# Editing a minibinder against a Thermoflavifilum rhodanese domain-containing protein

The target is a rhodanese domain-containing protein from Thermoflavifilum.

Target sequence: MQQKMWKFSLLISLALIGSLWISSCGQSASHEPWTAAELLSPDTLAAWVMHPEQSPHPIILDVGPAGVIPGARELGPAHEAEGMAHLKSTLSQLPKNSLVVIYCGCCPFSKCPNVRPAFRLVKQMGFTHARLLNLSDNLKKDWIDKGYPIENP

Starting minibinder sequence: MSAFLRRLRERLEEVDDEELREFLRVAAEIFESYDVDFDPSNADNFVDYAEEKRRRGKPEDSIISFAKSMVGGEEGGYEALIEELREYLRRRR

This is the structural model for those sequences.
């Protein structure tokens, strides 16, 4: 009777489970003015633009230096006083339940000076359905190279 | 040379507008001197934006605004870089 062999097998299994517990990753957001649920995927917005009769009708606001998304209003960079004033003026004319989608196509979110002050203002003004288009790298990589619709192709 | 700068120098040679190409060449030199760390696709974005603004007849100041966004605005720590770009445009006027 060799009960010692069973005990070794159990110890090995427990050690492997313990190792996986520490492997935590993907710590990206801490004080971003948006939640994960407020990020809108580019393929979803592209579908809305391409199939308007079957889709929500978002109010698309470009808060960066430029963009190509059809129907978007170009407001200018929100990190600049003029762009922020245009954003505030535009939002003041909208119902608070509007589906507002903001985007900036210049740069990664981690370095973009436009998306945080813009989304913070949108939330402060009471827009409960606001979304940020998830262009995590830039407009070219996350929209144009995907073949999504562009204004004046 | 970074992948961003390599791509920028590649793309700017494809620009037909000689005045814009020369500005982009100067911009590339300035970016290199500040050792910027951008994704290479930002080079395509920068050139595409510059060409679009030239087609619309907008001044090169709009291209400076793009560069300012790309380096993180006022808090990015690149104020001297942006001022060098502005000085180039002033010298040409």
């Amino acid at each position: 009777m060799q009960q010692k062999m069973w005990k070794f097998s159990l110890l090995i299994s427990l050690a492997l489970i313990g190792s996986l517990w520490i492997s935590s990753c993907g710590q990206s957001a801490s004080h971003e003015p948006w939640t994960a649920a407020e990020l809108l995927s580019p393929d979803t917005l592209a579908a809305w633009v391409m199939h308007p009769e079957q889709s929500p009708h978002p109010i698309i606001l470009d808060v960066g230096p430029a963009g190509v998304i059809p129907g978007a209003r170009e407001l200018g960079p929100a990190h600049e006083a003029e762009g922020m004033a245009h954003l505030k003026s535009t939002l003041s004319q909208l119902p608070k339940n509007s589906l507002v989608v903001i985007y900036c196509g210049c740069c990664p979110f981690s370095k973009c000076p436009n998306v945080r002050p813009a989304f913070r203002l949108v939330k402060q003004m009471g827009f409960t359905h606001a979304r940020l288009l998830n262009l995590s790298d830039n407009l070219k990589k996350d929209w144009i190279d995907k073949g999504y619709p562009i204004e004046n192709p | 040379m970074s992948a961003f700068l390599r791509r920028l120098r590649e793309r700017l040679e494809e620009v037909d507008d000689e005045e814009l190409r020369e500005f982009l060449r100067v911009a590339a030199e300035i970016f290199e001197s500040y050792d910027v760390d951008f994704d290479p696709s930002n080079a395509d974005n920068f050139v595409d934006y510059a060409e679009e603004k030239r087609r619309r007849g907008k001044p090169e100041d709009s291209i400076i605004s793009f560069a300012k966004s790309m380096v993180g605005g006022e808090e990015g720590g690149y104020e001297a870089l942006i001022e060098e770009l502005r000085e180039y445009l002033r010298r040409r006027r």

All structures and binding outcomes here are computational predictions, and none has been measured.

## Design 1: G72R

What happens when binder G72, a loop glycine, becomes a long, positively charged arginine? The starting sequence, our first working design, has no reliable placement on the target, so G72 has no known partners.

Result: The design ranks worse. Its placement is also uncertain, leaving no contacts to explain the drop.

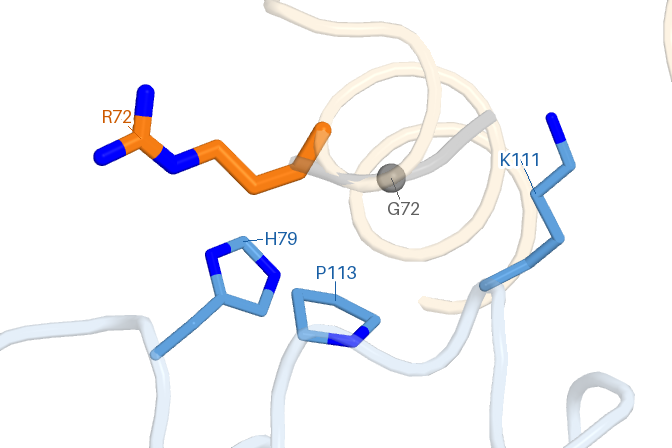
G72R near target H79, K111 and P113, with the old side chain in gray, the new one in orange and target residues in blue. Here and below, any dashes link polar atoms that lie close in one sampled model; the discussion ignores those that don't recur across predictions.

## Design 2: S41A

Does binder S41, in helix 3, need its hydroxyl? Alanine removes that group from a residue with no established contacts.

Result: S41A comes out behind in the prediction. The binder still has no dependable position, so the cause is unclear.

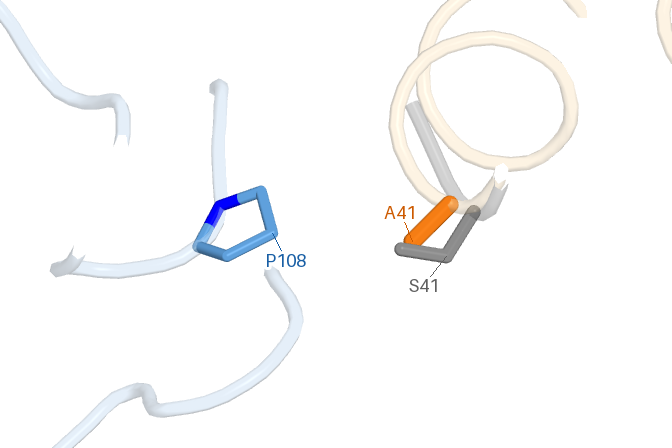
S41A near target P108, with the old binder laid onto the new pose.

## Design 3: M70F

How does a rigid phenylalanine ring compare with flexible methionine at binder position 70, in helix 4? M70 cannot yet be assigned a partner.

Result: The ring ranks worse, and the modelled complex is too uncertain to say why.

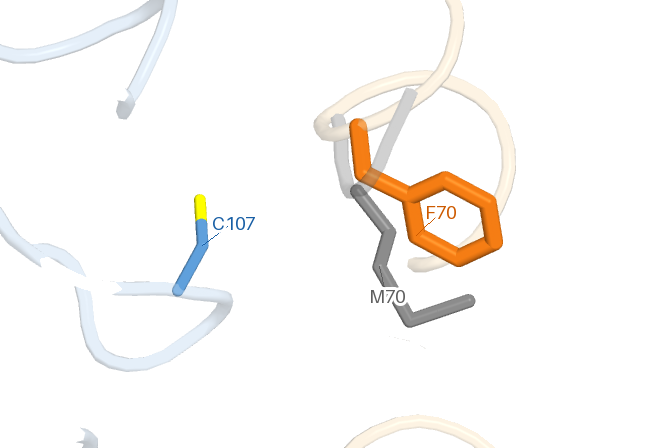
M70F beside target C107.

## Design 4: D37K

What does reversing a charge do? Binder D37, a loop aspartate whose contacts are unknown, becomes lysine.

Result: This design falls behind in the prediction. Without a trustworthy pose, the loss cannot be traced to any pair of charges.

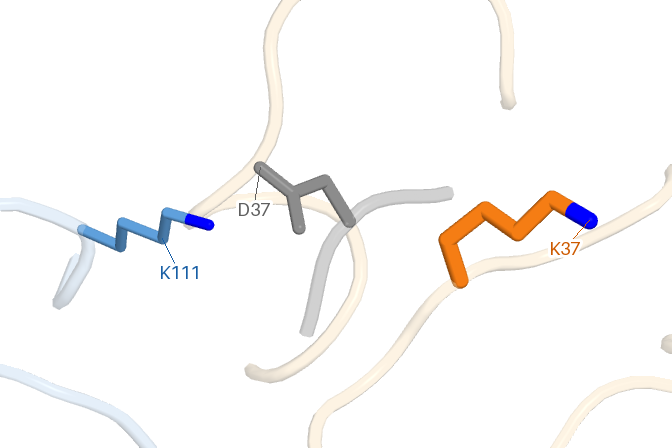
D37K near target K111.

## Design 5: R56Q

Can neutral glutamine stand in for binder R56 in helix 3? The arginine has no defined target partner at this stage.

Result: R56Q ranks worse. The binding pose remains unresolved and offers no explanation.

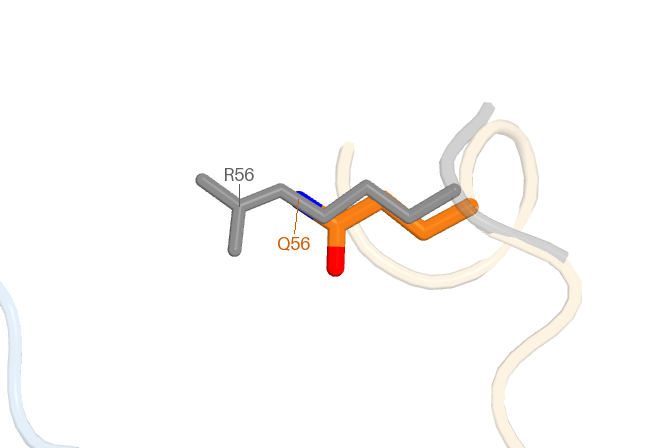
R56Q with the old binder laid onto the new pose and no target residue close enough to draw.

## Design 6: S69G

What if binder S69, in helix 4, loses its side chain? Its contacts are likewise undetermined.

Result: Glycine comes out behind in the prediction, again without a reliable pose. It tends to destabilize helices, which might contribute. The starting sequence remains the working design.

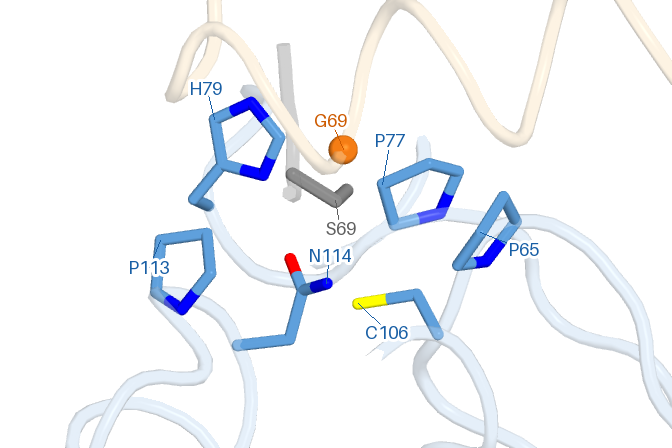
S69G among target P65, P77, H79, C106, P113 and N114.

## Design 7: Y49F

How much does the hydroxyl of binder Y49 matter? Phenylalanine keeps the aromatic ring at this helix 3 position, where no contacts can yet be trusted.

Result: The design ranks far better, and Y49F enters the working design. The binder now has a credible pose, with F49 resting against target A66 and L139. These nonpolar residues probably suit a plain ring, which has no hydroxyl to strip of water on burial.

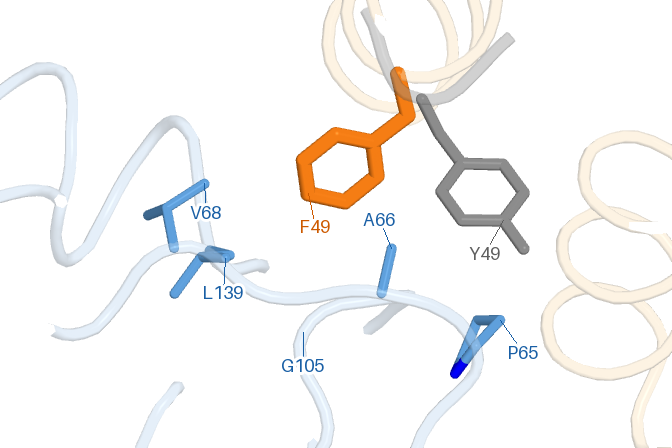
Y49F among target P65, A66, V68, G105 and L139.

## Design 8: S65W

What does tryptophan do in place of binder S65? This helix 4 serine only grazes target P65, P77 and E80.

Result: S65W comes out far behind in the prediction, and the pose becomes unreliable. The large ring system may not fit between helix 4 and the target's loops. Light contact need not mean spare room.

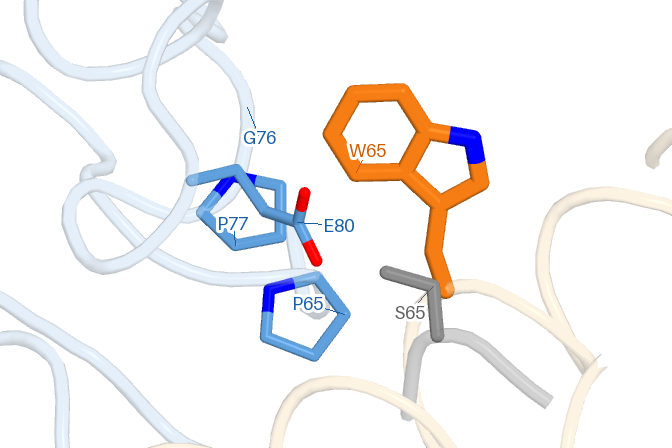
S65W near target P65, G76, P77 and E80.

## Design 9: F66H

How does the smaller, more polar ring of histidine compare with binder F66? In helix 4, the phenylalanine lies against target P65 and C106.

Result: Histidine ranks far better, so the working design now carries Y49F and F66H. H66 touches the same residues, while binder K58 gains a salt bridge to target E74. The smaller ring may let the binder settle more favorably, though its own contacts do not explain the gain.

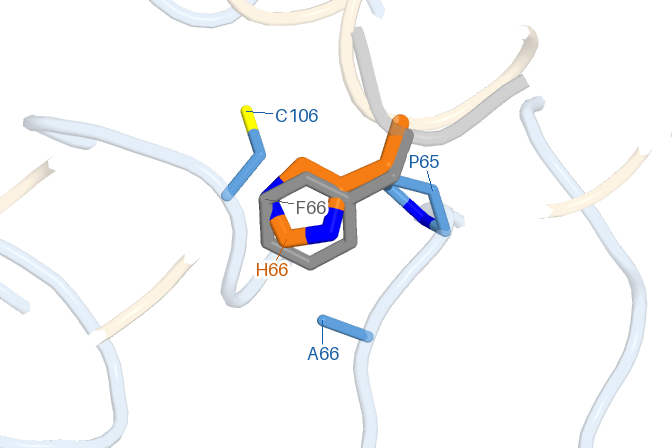
F66H beside target P65, A66 and C106.

## Design 10: M70Y

What happens when tyrosine replaces binder M70? In the working design, the methionine brushes target C106 and C107.

Result: The design ranks far worse and can no longer be placed with confidence. A rigid ring may crowd this cysteine-bearing loop where methionine can bend away. That would fit the earlier setback with M70F, although that comparison lacked reliable poses.

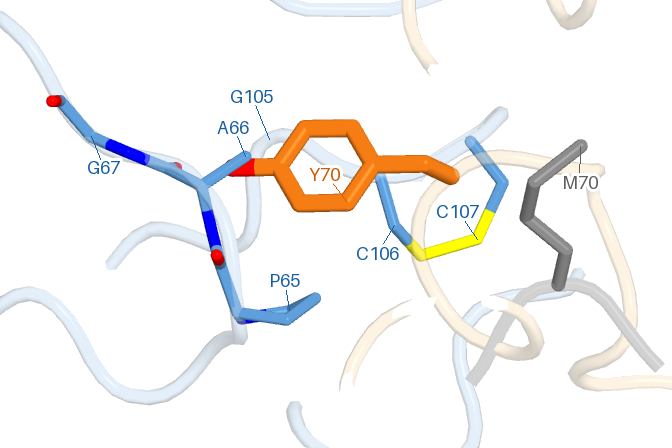
M70Y laid onto the earlier design's pose, near target P65, A66, G67, G105, C106 and C107.

## Design 11: S41H

Can histidine take over from binder S41? The serine now hydrogen-bonds to target N138 through both its backbone and its side chain.

Result: S41H comes out behind in the prediction. H41 keeps the backbone bond, but its side chain instead packs against and hydrogen-bonds to target K141. The serine hydroxyl's bond to N138 seems worth more than these replacements, and alanine, which also ranked worse, lacks that hydroxyl too.

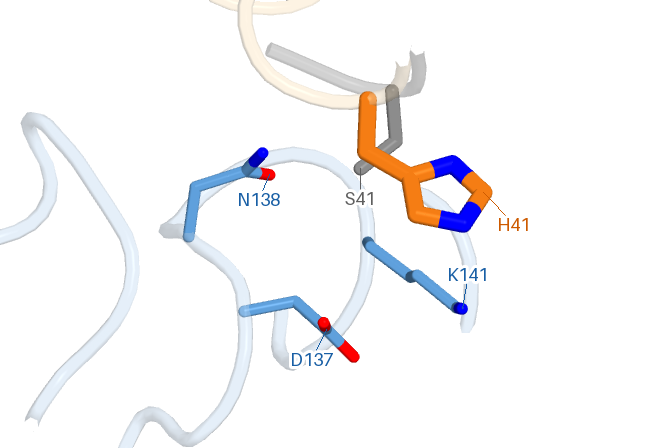
S41H near target D137, N138 and K141.

## Design 12: F49Y

With H66 in place, what does restoring the hydroxyl at binder position 49 do? F49 currently nestles against target A66, G67, V68, L139 and I144.

Result: Tyrosine ranks far worse. It hydrogen-bonds to the backbone of A66 and still touches A66, G67 and L139, but loses V68 and I144. Accommodating the hydroxyl probably draws the ring away from those hydrophobic side chains, at a cost the new bond does not repay.

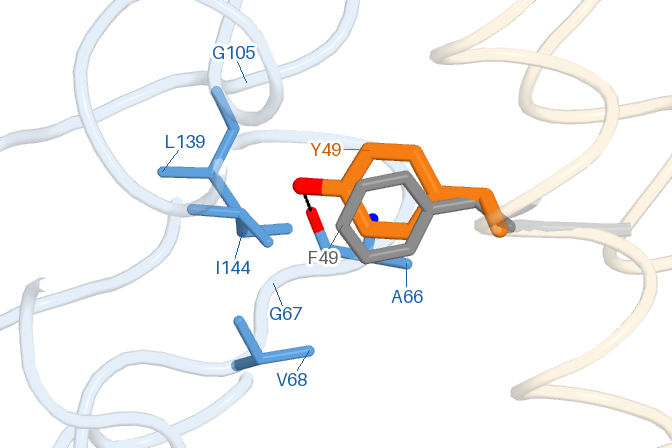
F49Y among target A66, G67, V68, G105, L139 and I144.

## Design 13: F49E

How does negatively charged glutamate fare in place of binder F49, whose ring covers target A66, G67, V68, L139 and I144?

Result: It comes out behind in the prediction. E49 packs only against A66, which again suggests that this patch favors a fully nonpolar side chain. The contacts do not explain why glutamate costs less than tyrosine.

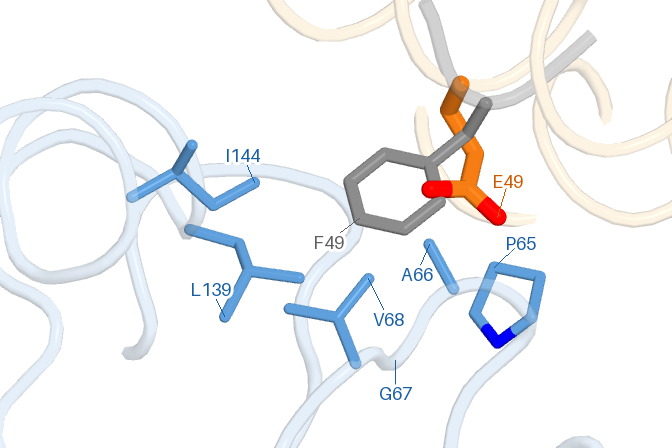
F49E among target P65, A66, G67, V68, L139 and I144.

## Design 14: S69R

What follows when arginine replaces binder S69? The serine now sits against target P65, C106 and P113 and hydrogen-bonds to N114.

Result: S69R ranks far worse, and no dependable pose remains. Arginine is probably too long for this enclosed spot. Together with S69G, this suggests a need for a small side chain that can still hydrogen-bond.

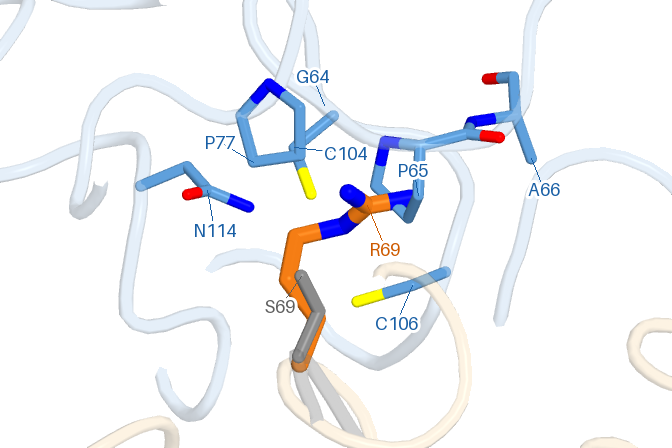
S69R laid onto the earlier design's pose, near target G64, P65, A66, P77, C104, C106 and N114.

## Design 15: S65G

What changes if binder S65 shrinks to glycine? The serine makes only glancing contact with target P65, P77 and E80.

Result: The two rank about the same, and the working design keeps serine. G65 just grazes P65, while binder K68 gains a salt bridge to target E80. Considering S65W as well, small size seems to matter more here than the hydroxyl.

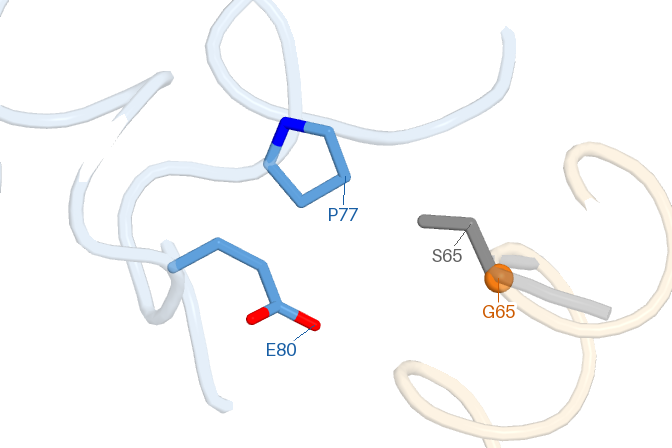
S65G near target P77 and E80.

## Design 16: K53S

Can a short serine do the job of binder K53? From helix 3, the lysine hydrogen-bonds to the backbone of target P65.

Result: The design comes out far behind in the prediction. S53 has no stable contact with the target, and binder F49 loses its packing against target I144. Lysine's reach probably secures the P65 loop and helps keep the nearby ring seated.

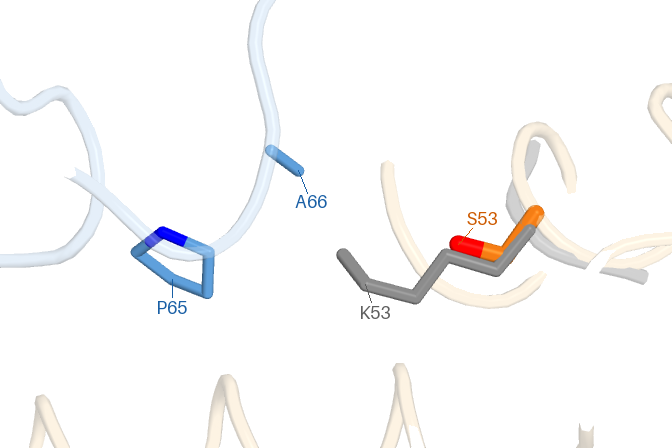
K53S near target P65 and A66.

## Design 17: E74D

Does side-chain length matter at binder E74? This loop glutamate lightly touches target H79, and aspartate offers the same charge on a shorter arm.

Result: The prediction puts them about level, and the edit is not kept. D74 makes similarly faint contact with H79, so this position probably contributes little.

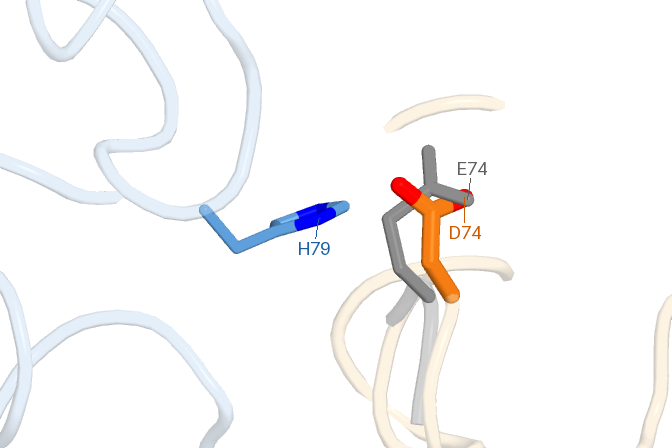
Binder edit E74D near target H79.

## Design 18: G72D

What does aspartate do in place of binder G72? The loop glycine only skims target P113.

Result: G72D ranks about the same and is not carried forward. D72 hydrogen-bonds to target H79 and packs against H79 and P113, while binder K68 gains contact with target E80. These additions may be offset by the cost of removing water from a charge or by the loss of glycine's flexibility.

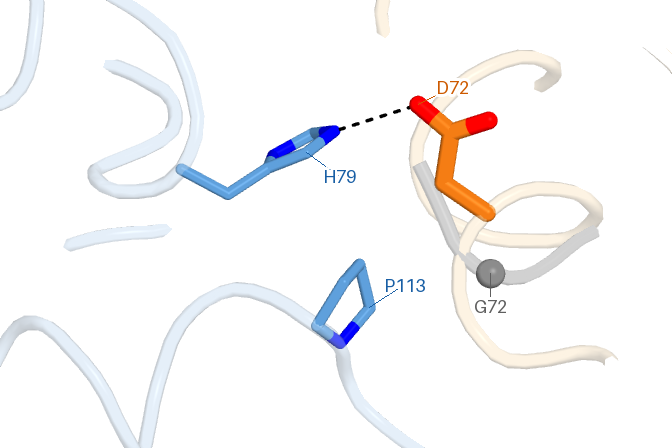
G72D beside target H79 and P113.

## The final design

The best overall is design 9, which carries Y49F and F66H. It ranks far better than the start and has a confidently predicted interface.

Final sequence: MSAFLRRLRERLEEVDDEELREFLRVAAEIFESYDVDFDPSNADNFVDFAEEKRRRGKPEDSIISHAKSMVGGEEGGYEALIEELREYLRRRR

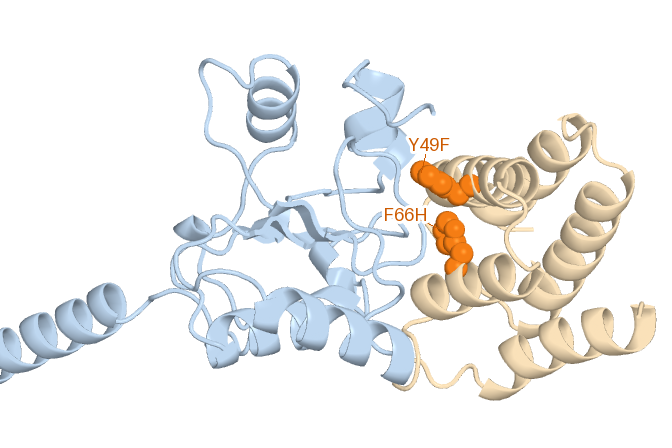
The whole final complex, with the target in pale blue, the binder in pale orange and the side chains that differ from the start as orange spheres.

## What the predictions favor against this target

The predictions favor a nonpolar ring at binder position 49, covering target A66, G67, V68, L139 and I144. Nearby, position 53 appears to need a long hydrogen-bond donor such as lysine to reach the backbone of target P65. In helix 4, histidine is preferred to phenylalanine at 66, against target P65 and C106. Small, polar serine suits both 69, which bonds to target N114, and 41, which bonds to target N138.

Other polar contacts complete the modelled interface. Binder R56 and K58 form salt bridges with target E74, binder D48 pairs with target K140, and binder N42 and N45 hydrogen-bond to the target. Of these binder residues only R56 was edited, before there was a reliable pose, so their individual value is uncertain.

The predictions argue against a hydroxyl or negative charge at binder position 49, a short side chain at 53, bulk at 65 or 69, and aromatic rings at 70. Aspartate is tolerated at 72 and 74 but brings no predicted gain.